Student: The target is the APSES-type HTH domain of StuA from Emericella nidulans: RVTATLWEDEGSLCYQVEAKGVCVARREDNGMINGTKLLNVAGMTRGRRDGILKSEKVRNVVKIGPMHLKGVWIPFDRALEFANKEKITDLLYPLFVQHISNLLYHP

The starting antibody Fv is: VH: EVQLVESGGGLVQPGGSLRLSCAASGFTFSKFLMNWVRQAPGKGLEWVGQIGSKRSNYTTHYAESVKGRFTISRDDSKNSLYLQMNSLKTEDTAVYYCARRPSSEGDRRSYWGQGTTVTVSS VL: DIVMTQTPLSLSVTPGQPASISCKSSQSISPIIMLLTFNWVLQKPGQSPQRLIYEASKRISGVPDRFSGSGSGTDFTLKISRVEAEDVGVYYCMQSLGVYTFGQGTKLEIK

Tutor: Every structure and binding outcome we discuss is computed rather than measured.

Student: Numbering each chain sequentially, with only binder residues marked VH or VL, take VH F32N, VH L33V and VH R108K. The old residues respectively graze D9, rest against E10 and form a salt bridge with E8. Does affinity improve?

Tutor: No, predicted affinity drops sharply, so the starting design stays. The candidate cannot be placed reliably on the target, leaving no contacts to explain the loss.

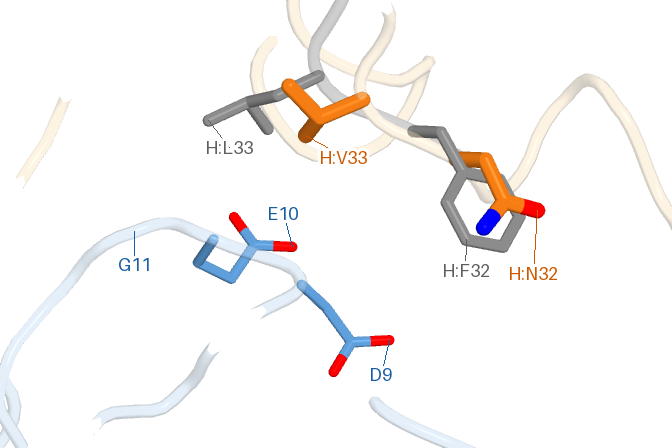
VH L33V and VH F32N near D9, E10 and G11, with old side chains gray, new ones orange and target residues blue. Only one of the repeated predictions is pictured each time, with dashes for its possible hydrogen bonds; only those that persist from model to model count as bonds in the text.

Student: What's the verdict on VH K31S, VH G52K and VL T37I? Only the threonine has a steady contact, with L6.

Tutor: Favorable: stronger predicted binding, and all three carry forward. VH S31 brushes E10 and I64, VH K52 just reaches D29, and VH S53 and VH S56 gain hydrogen bonds to E10. VL I37 still meets L6, plausibly a better hydrophobic match, though no mutation is isolated.

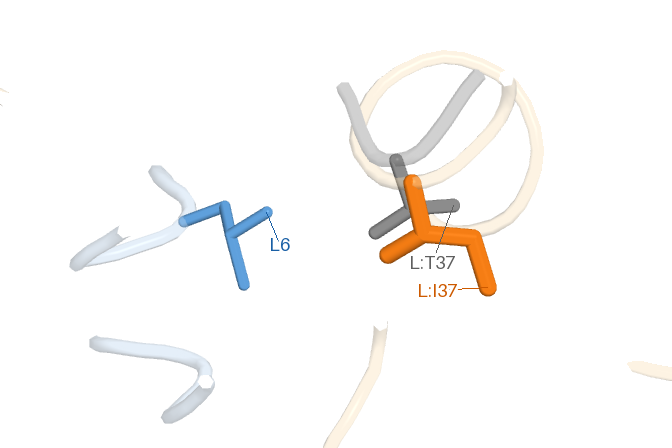
VL T37I beside target L6.

Student: Is VH E105D with VL S30W and VL I32L an improvement or a regression? The glutamate hydrogen-bonds to G65's backbone, the serine grazes L104, and the isoleucine lies against H106.

Tutor: A predicted regression. VL W30 hydrogen-bonds to S101 and VL L32 touches L104 and H106, but VH D105 loses the backbone bond. The VH P102 backbone bond to D9 also goes, so a disturbed CDR-H3 may contribute.

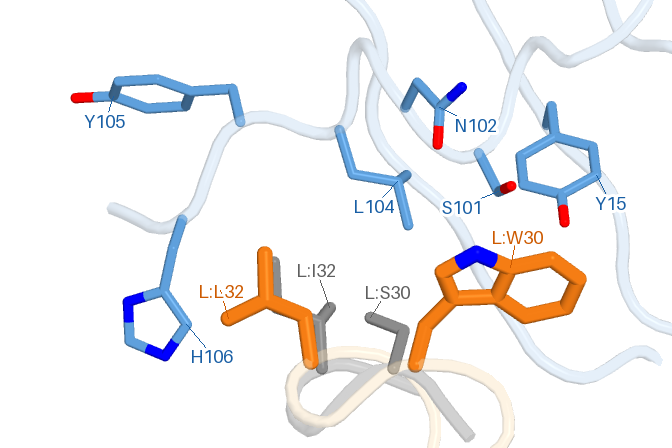
VL I32L and VL S30W near S101, L104 and H106.

Student: Do VH S53N, VH S56Y and VL L36Y impair binding? Both serines hydrogen-bond to E10, and the leucine covers strand residues A4 and T5.

Tutor: No, modelled binding is intact, but without a gain they aren't kept. VH N53 loses its bond, while VH Y56 bonds to E10 and R27 and VL Y36 adds L13. These changes may cancel.

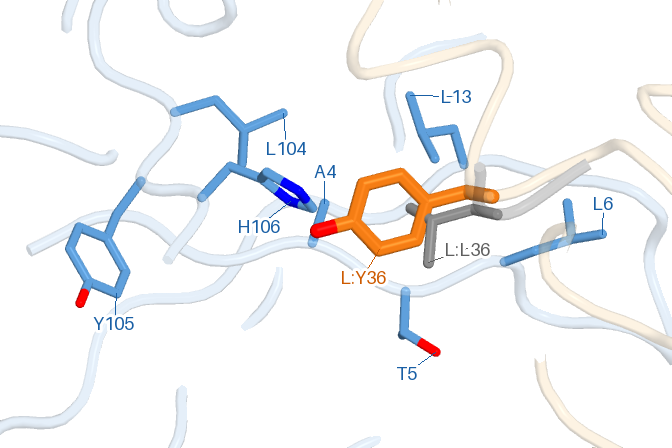
VL L36Y near A4, T5 and L13.

Student: Could you tell me whether VH P102S, VH R108G and VL S30N improve affinity? The proline touches E8 and shares a backbone bond with D9, the arginine pairs with E8, and the serine skims L104.

Tutor: No, predicted affinity is steady, and the design is unchanged. The D9 bond and the salt bridge disappear, while VL N30 bonds to S101's backbone. That bridge may be dispensable.

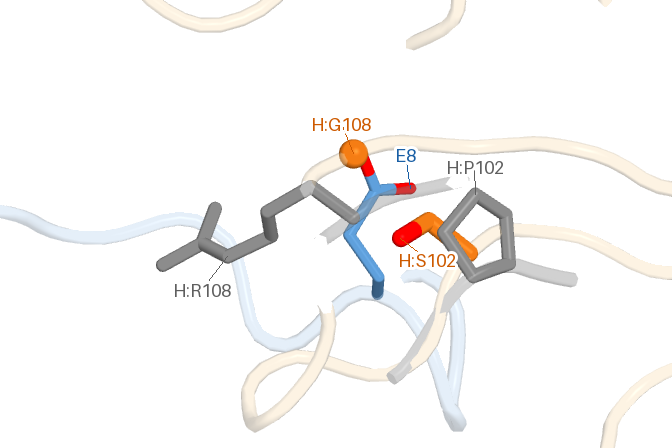
VH P102S and VH R108G beside target E8.

Student: How do VH R101Y, VH P102T and VL S30N fare? This arginine bonds to E8's backbone and touches G11, and the other two sit as before.

Tutor: Favorably: computed binding strengthens, making this the best design so far. VH Y101 lies against E8, VH T102 hydrogen-bonds to D9, and VH S103 gains contacts with W7 and L6's backbone. VL N30 only brushes S101 and L104. The VH pair may seat CDR-H3 better along this acidic loop.

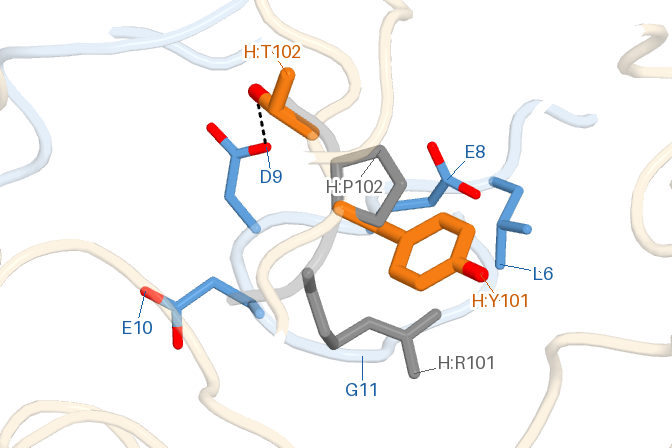
VH R101Y and VH P102T near E8, D9 and G11.

Student: Is reverting that lightly touching asparagine, VL N30S, a step forward or back?

Tutor: Neither; it is predicted to perform on par, so asparagine stays. Serine grazes L104. This suggests the preceding gain comes from the VH pair.

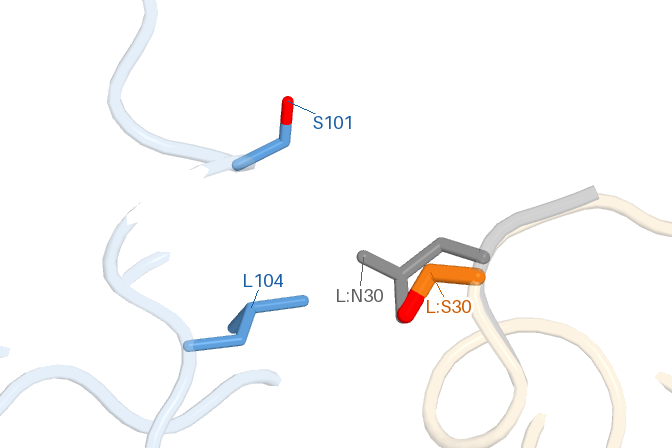
VL N30S near S101 and L104.

Student: Does binding suffer with VH S56N, VH S103L and the same VL N30S? VH S56 bonds to E10 and R27, while VH S103 touches W7 and bonds to the backbones of L6 and E8.

Tutor: Yes, predicted binding is badly impaired. VH N56 keeps both partners, but VH L103 merely presses against L6, W7 and E8, and neighboring VH Y101 and VH T102 lose contacts. Leucine has no hydroxyl for those backbone bonds, making it the likeliest cause.

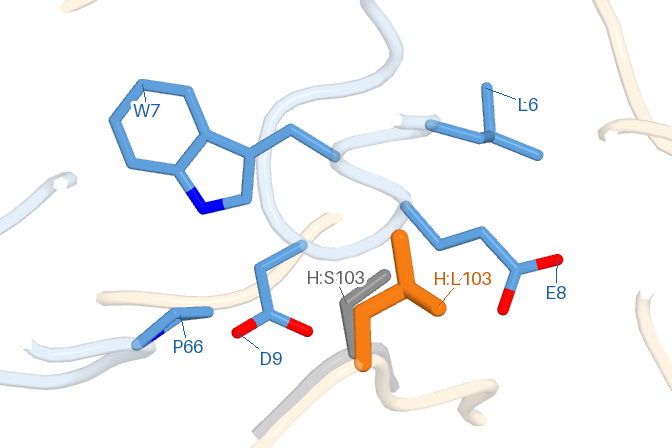
VH S103L near L6, W7, E8 and D9.

Student: Would VH S53E, VL I32H and VL S96R raise affinity? In order, the current residues bond to E10, rest on L104 and H106, and skim L6 and E8.

Tutor: No, expected affinity falls steeply. VL R96 gains a salt bridge with E8 and VL H32 shifts to Y105, but VH E53 puts a negative charge beside E10. Repulsion is a plausible contributor.

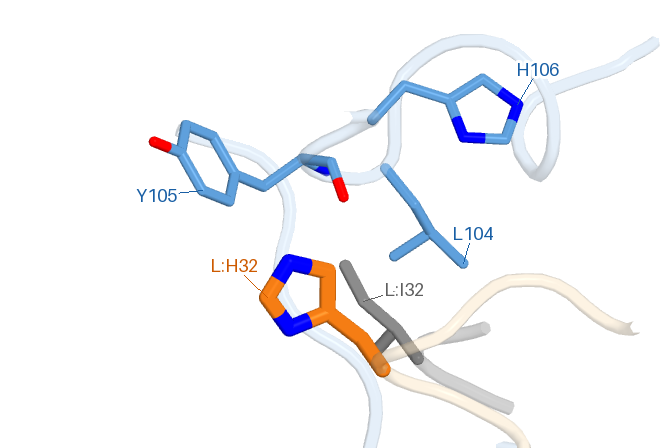
VL I32H near L104, Y105 and H106.

Student: What's the verdict on VH S56H alone, replacing the serine bonded to E10 and R27?

Tutor: Unfavorable: weaker predicted binding. Histidine keeps both partners, but VH K52 loses a salt bridge with D29 and VH S53 its bond to E10. The ring may unsettle its neighbors, though the contacts don't fully explain the drop.

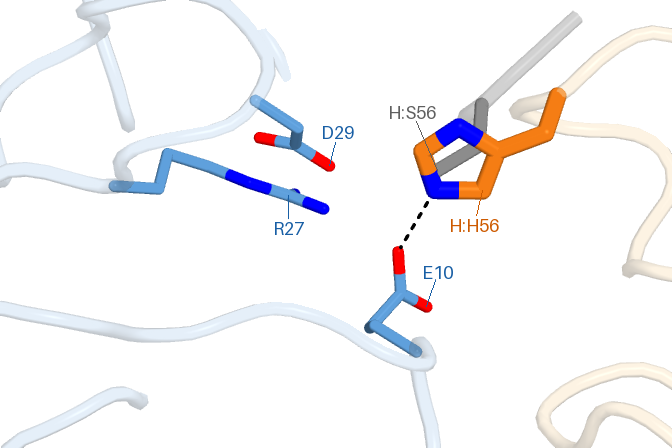
VH S56H near E10, R27 and D29.

Student: Are VH K52R, VH T102Y and VH S103H an improvement or a regression? The lysine pairs with D29, the threonine bonds to D9, and the serine holds the L6 and E8 backbones.

Tutor: A regression in modelled binding. VH R52 keeps D29 and bonds to G11's backbone, but approaches positively charged R27. VH Y102 loses the D9 bond, and VH H103 the E8 bond. Small hydroxyl side chains probably suit this stretch better, though repulsion could also matter.

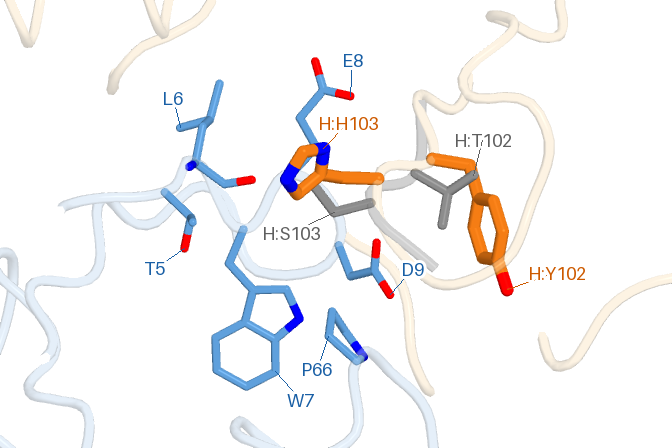
VH S103H and VH T102Y near L6, E8 and D9.

Student: Do VH T102S, VH R108Y and VL I32V impair binding? They replace residues that bond to D9, pair with E8, and lean on L104 and H106, respectively.

Tutor: No, predicted binding holds level, and the candidate is set aside. Serine and valine keep those contacts, while tyrosine makes no steady one. Again the VH R108 salt bridge looks optional.

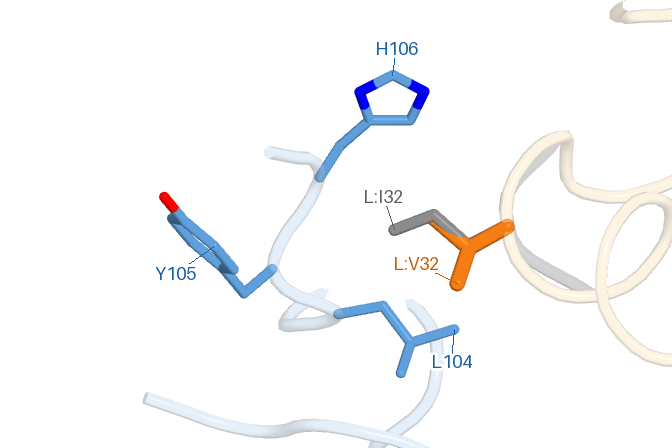
VL I32V near L104, Y105 and H106.

Student: Does VL I32R alone improve affinity, in place of the isoleucine against L104 and H106?

Tutor: No, computed affinity is steady, so isoleucine stays. Arginine keeps H106 and trades L104 for P107, perhaps because its long carbon stem can still pack there.

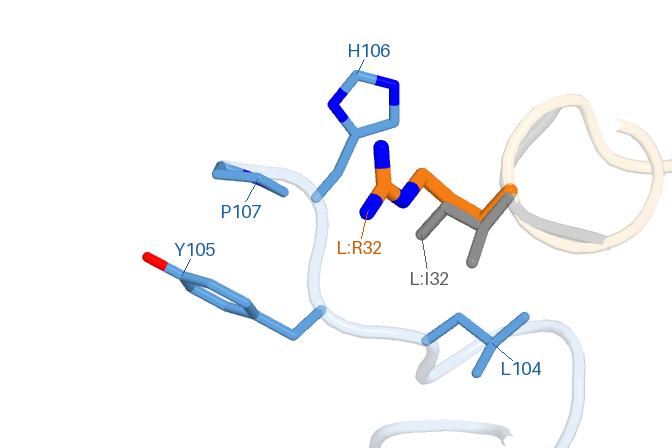
VL I32R near L104, H106 and P107.

Student: And the verdict on VL I32V alone, at that same contact?

Tutor: Mildly favorable: slightly stronger predicted binding, so it joins the best design so far. Valine keeps L104 and H106. Elsewhere, VL I37 settles against L6, VL S96 bonds to E8, and VH R55 to V61's backbone. The smaller side chain may allow subtly better seating.

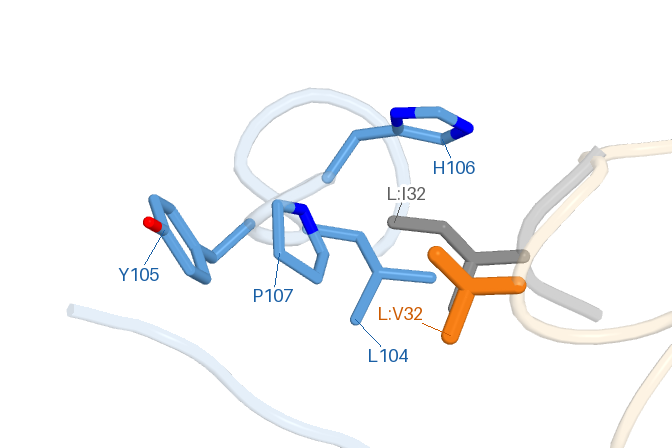
VL I32V beside target residues L104 to P107.

Student: Is the candidate with VH S56N, VH T102S and VH E105D better or worse? The serine bonds to E10 and R27, the threonine to D9, and the glutamate now lacks a steady partner.

Tutor: Neither; predicted binding is on par, and none is kept. VH N56 retains both partners, VH S102 only grazes E8 and D9, and VH D105 brushes P66 and M67. Asparagine seems tolerated, which further implicates VH S103L in the earlier loss.

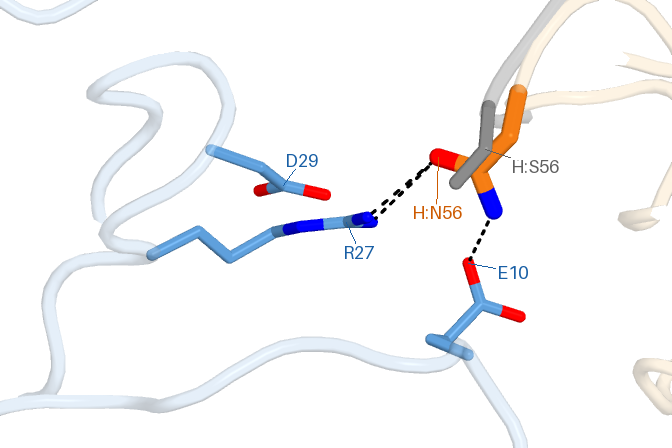
VH S56N near E10, R27 and D29.

Student: Do VH S31R, VH S104H and VL N30F harm binding? The existing contacts are all light: the first with D9, E10 and I64, the second with D9 and I64 to P66, the third with S101 and L104.

Tutor: Yes, modelled binding is severely impaired. Yet VH H104 bonds to D9 and the I64 and G65 backbones, and VL F30 rests on S101. VH R31 bonds to V61's backbone but nears positively charged K63. Repulsion or crowding may outweigh the added contacts.

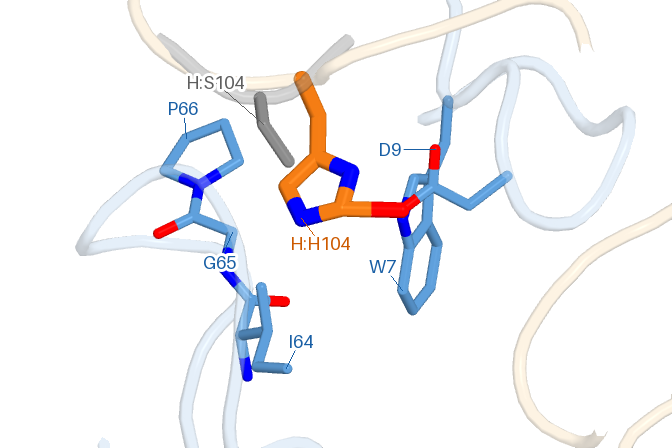
VH S104H near D9, I64, G65 and P66.

Student: Which design comes out best overall?

Tutor: The one carrying K31S, G52K, R101Y and P102T in VH, and S30N, I32V and T37I in VL. It is predicted to bind far better than the start: VH: EVQLVESGGGLVQPGGSLRLSCAASGFTFSSFLMNWVRQAPGKGLEWVGQIKSKRSNYTTHYAESVKGRFTISRDDSKNSLYLQMNSLKTEDTAVYYCARYTSSEGDRRSYWGQGTTVTVSS VL: DIVMTQTPLSLSVTPGQPASISCKSSQSINPVIMLLIFNWVLQKPGQSPQRLIYEASKRISGVPDRFSGSGSGTDFTLKISRVEAEDVGVYYCMQSLGVYTFGQGTKLEIK

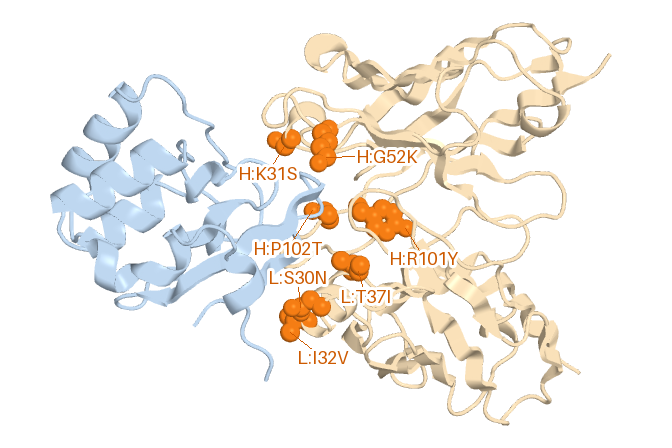
The final complex, with the target pale blue, the binder pale orange and side chains differing from the start as orange spheres.

Student: What does this target want from a binder?

Tutor: The predictions favor a hydrogen-bonding grip on its acidic E8 to E10 loop. Small hydroxyl side chains supply it at VH S53, VH S56, VH T102 and apparently above all VH S103. Aromatic VH Y101 lies against E8, while VH R55 and VL R51, neither varied here, form salt bridges with E10 and E8 respectively.

They also favor hydrophobic VL contacts: VL I37 on L6, VL L36 on A4 and T5, VL I33 and VL L97 on L13, and compact VL V32, by a slight margin, on L104 and H106. VH R108 and VL N30 seem to matter less.

They argue against histidine at VH position 56 and, less certainly because those mutations come in groups, against bulk at VH positions 102 to 104 and like charges near E10, R27 or K63. Extra contacts alone don't ensure stronger predicted binding.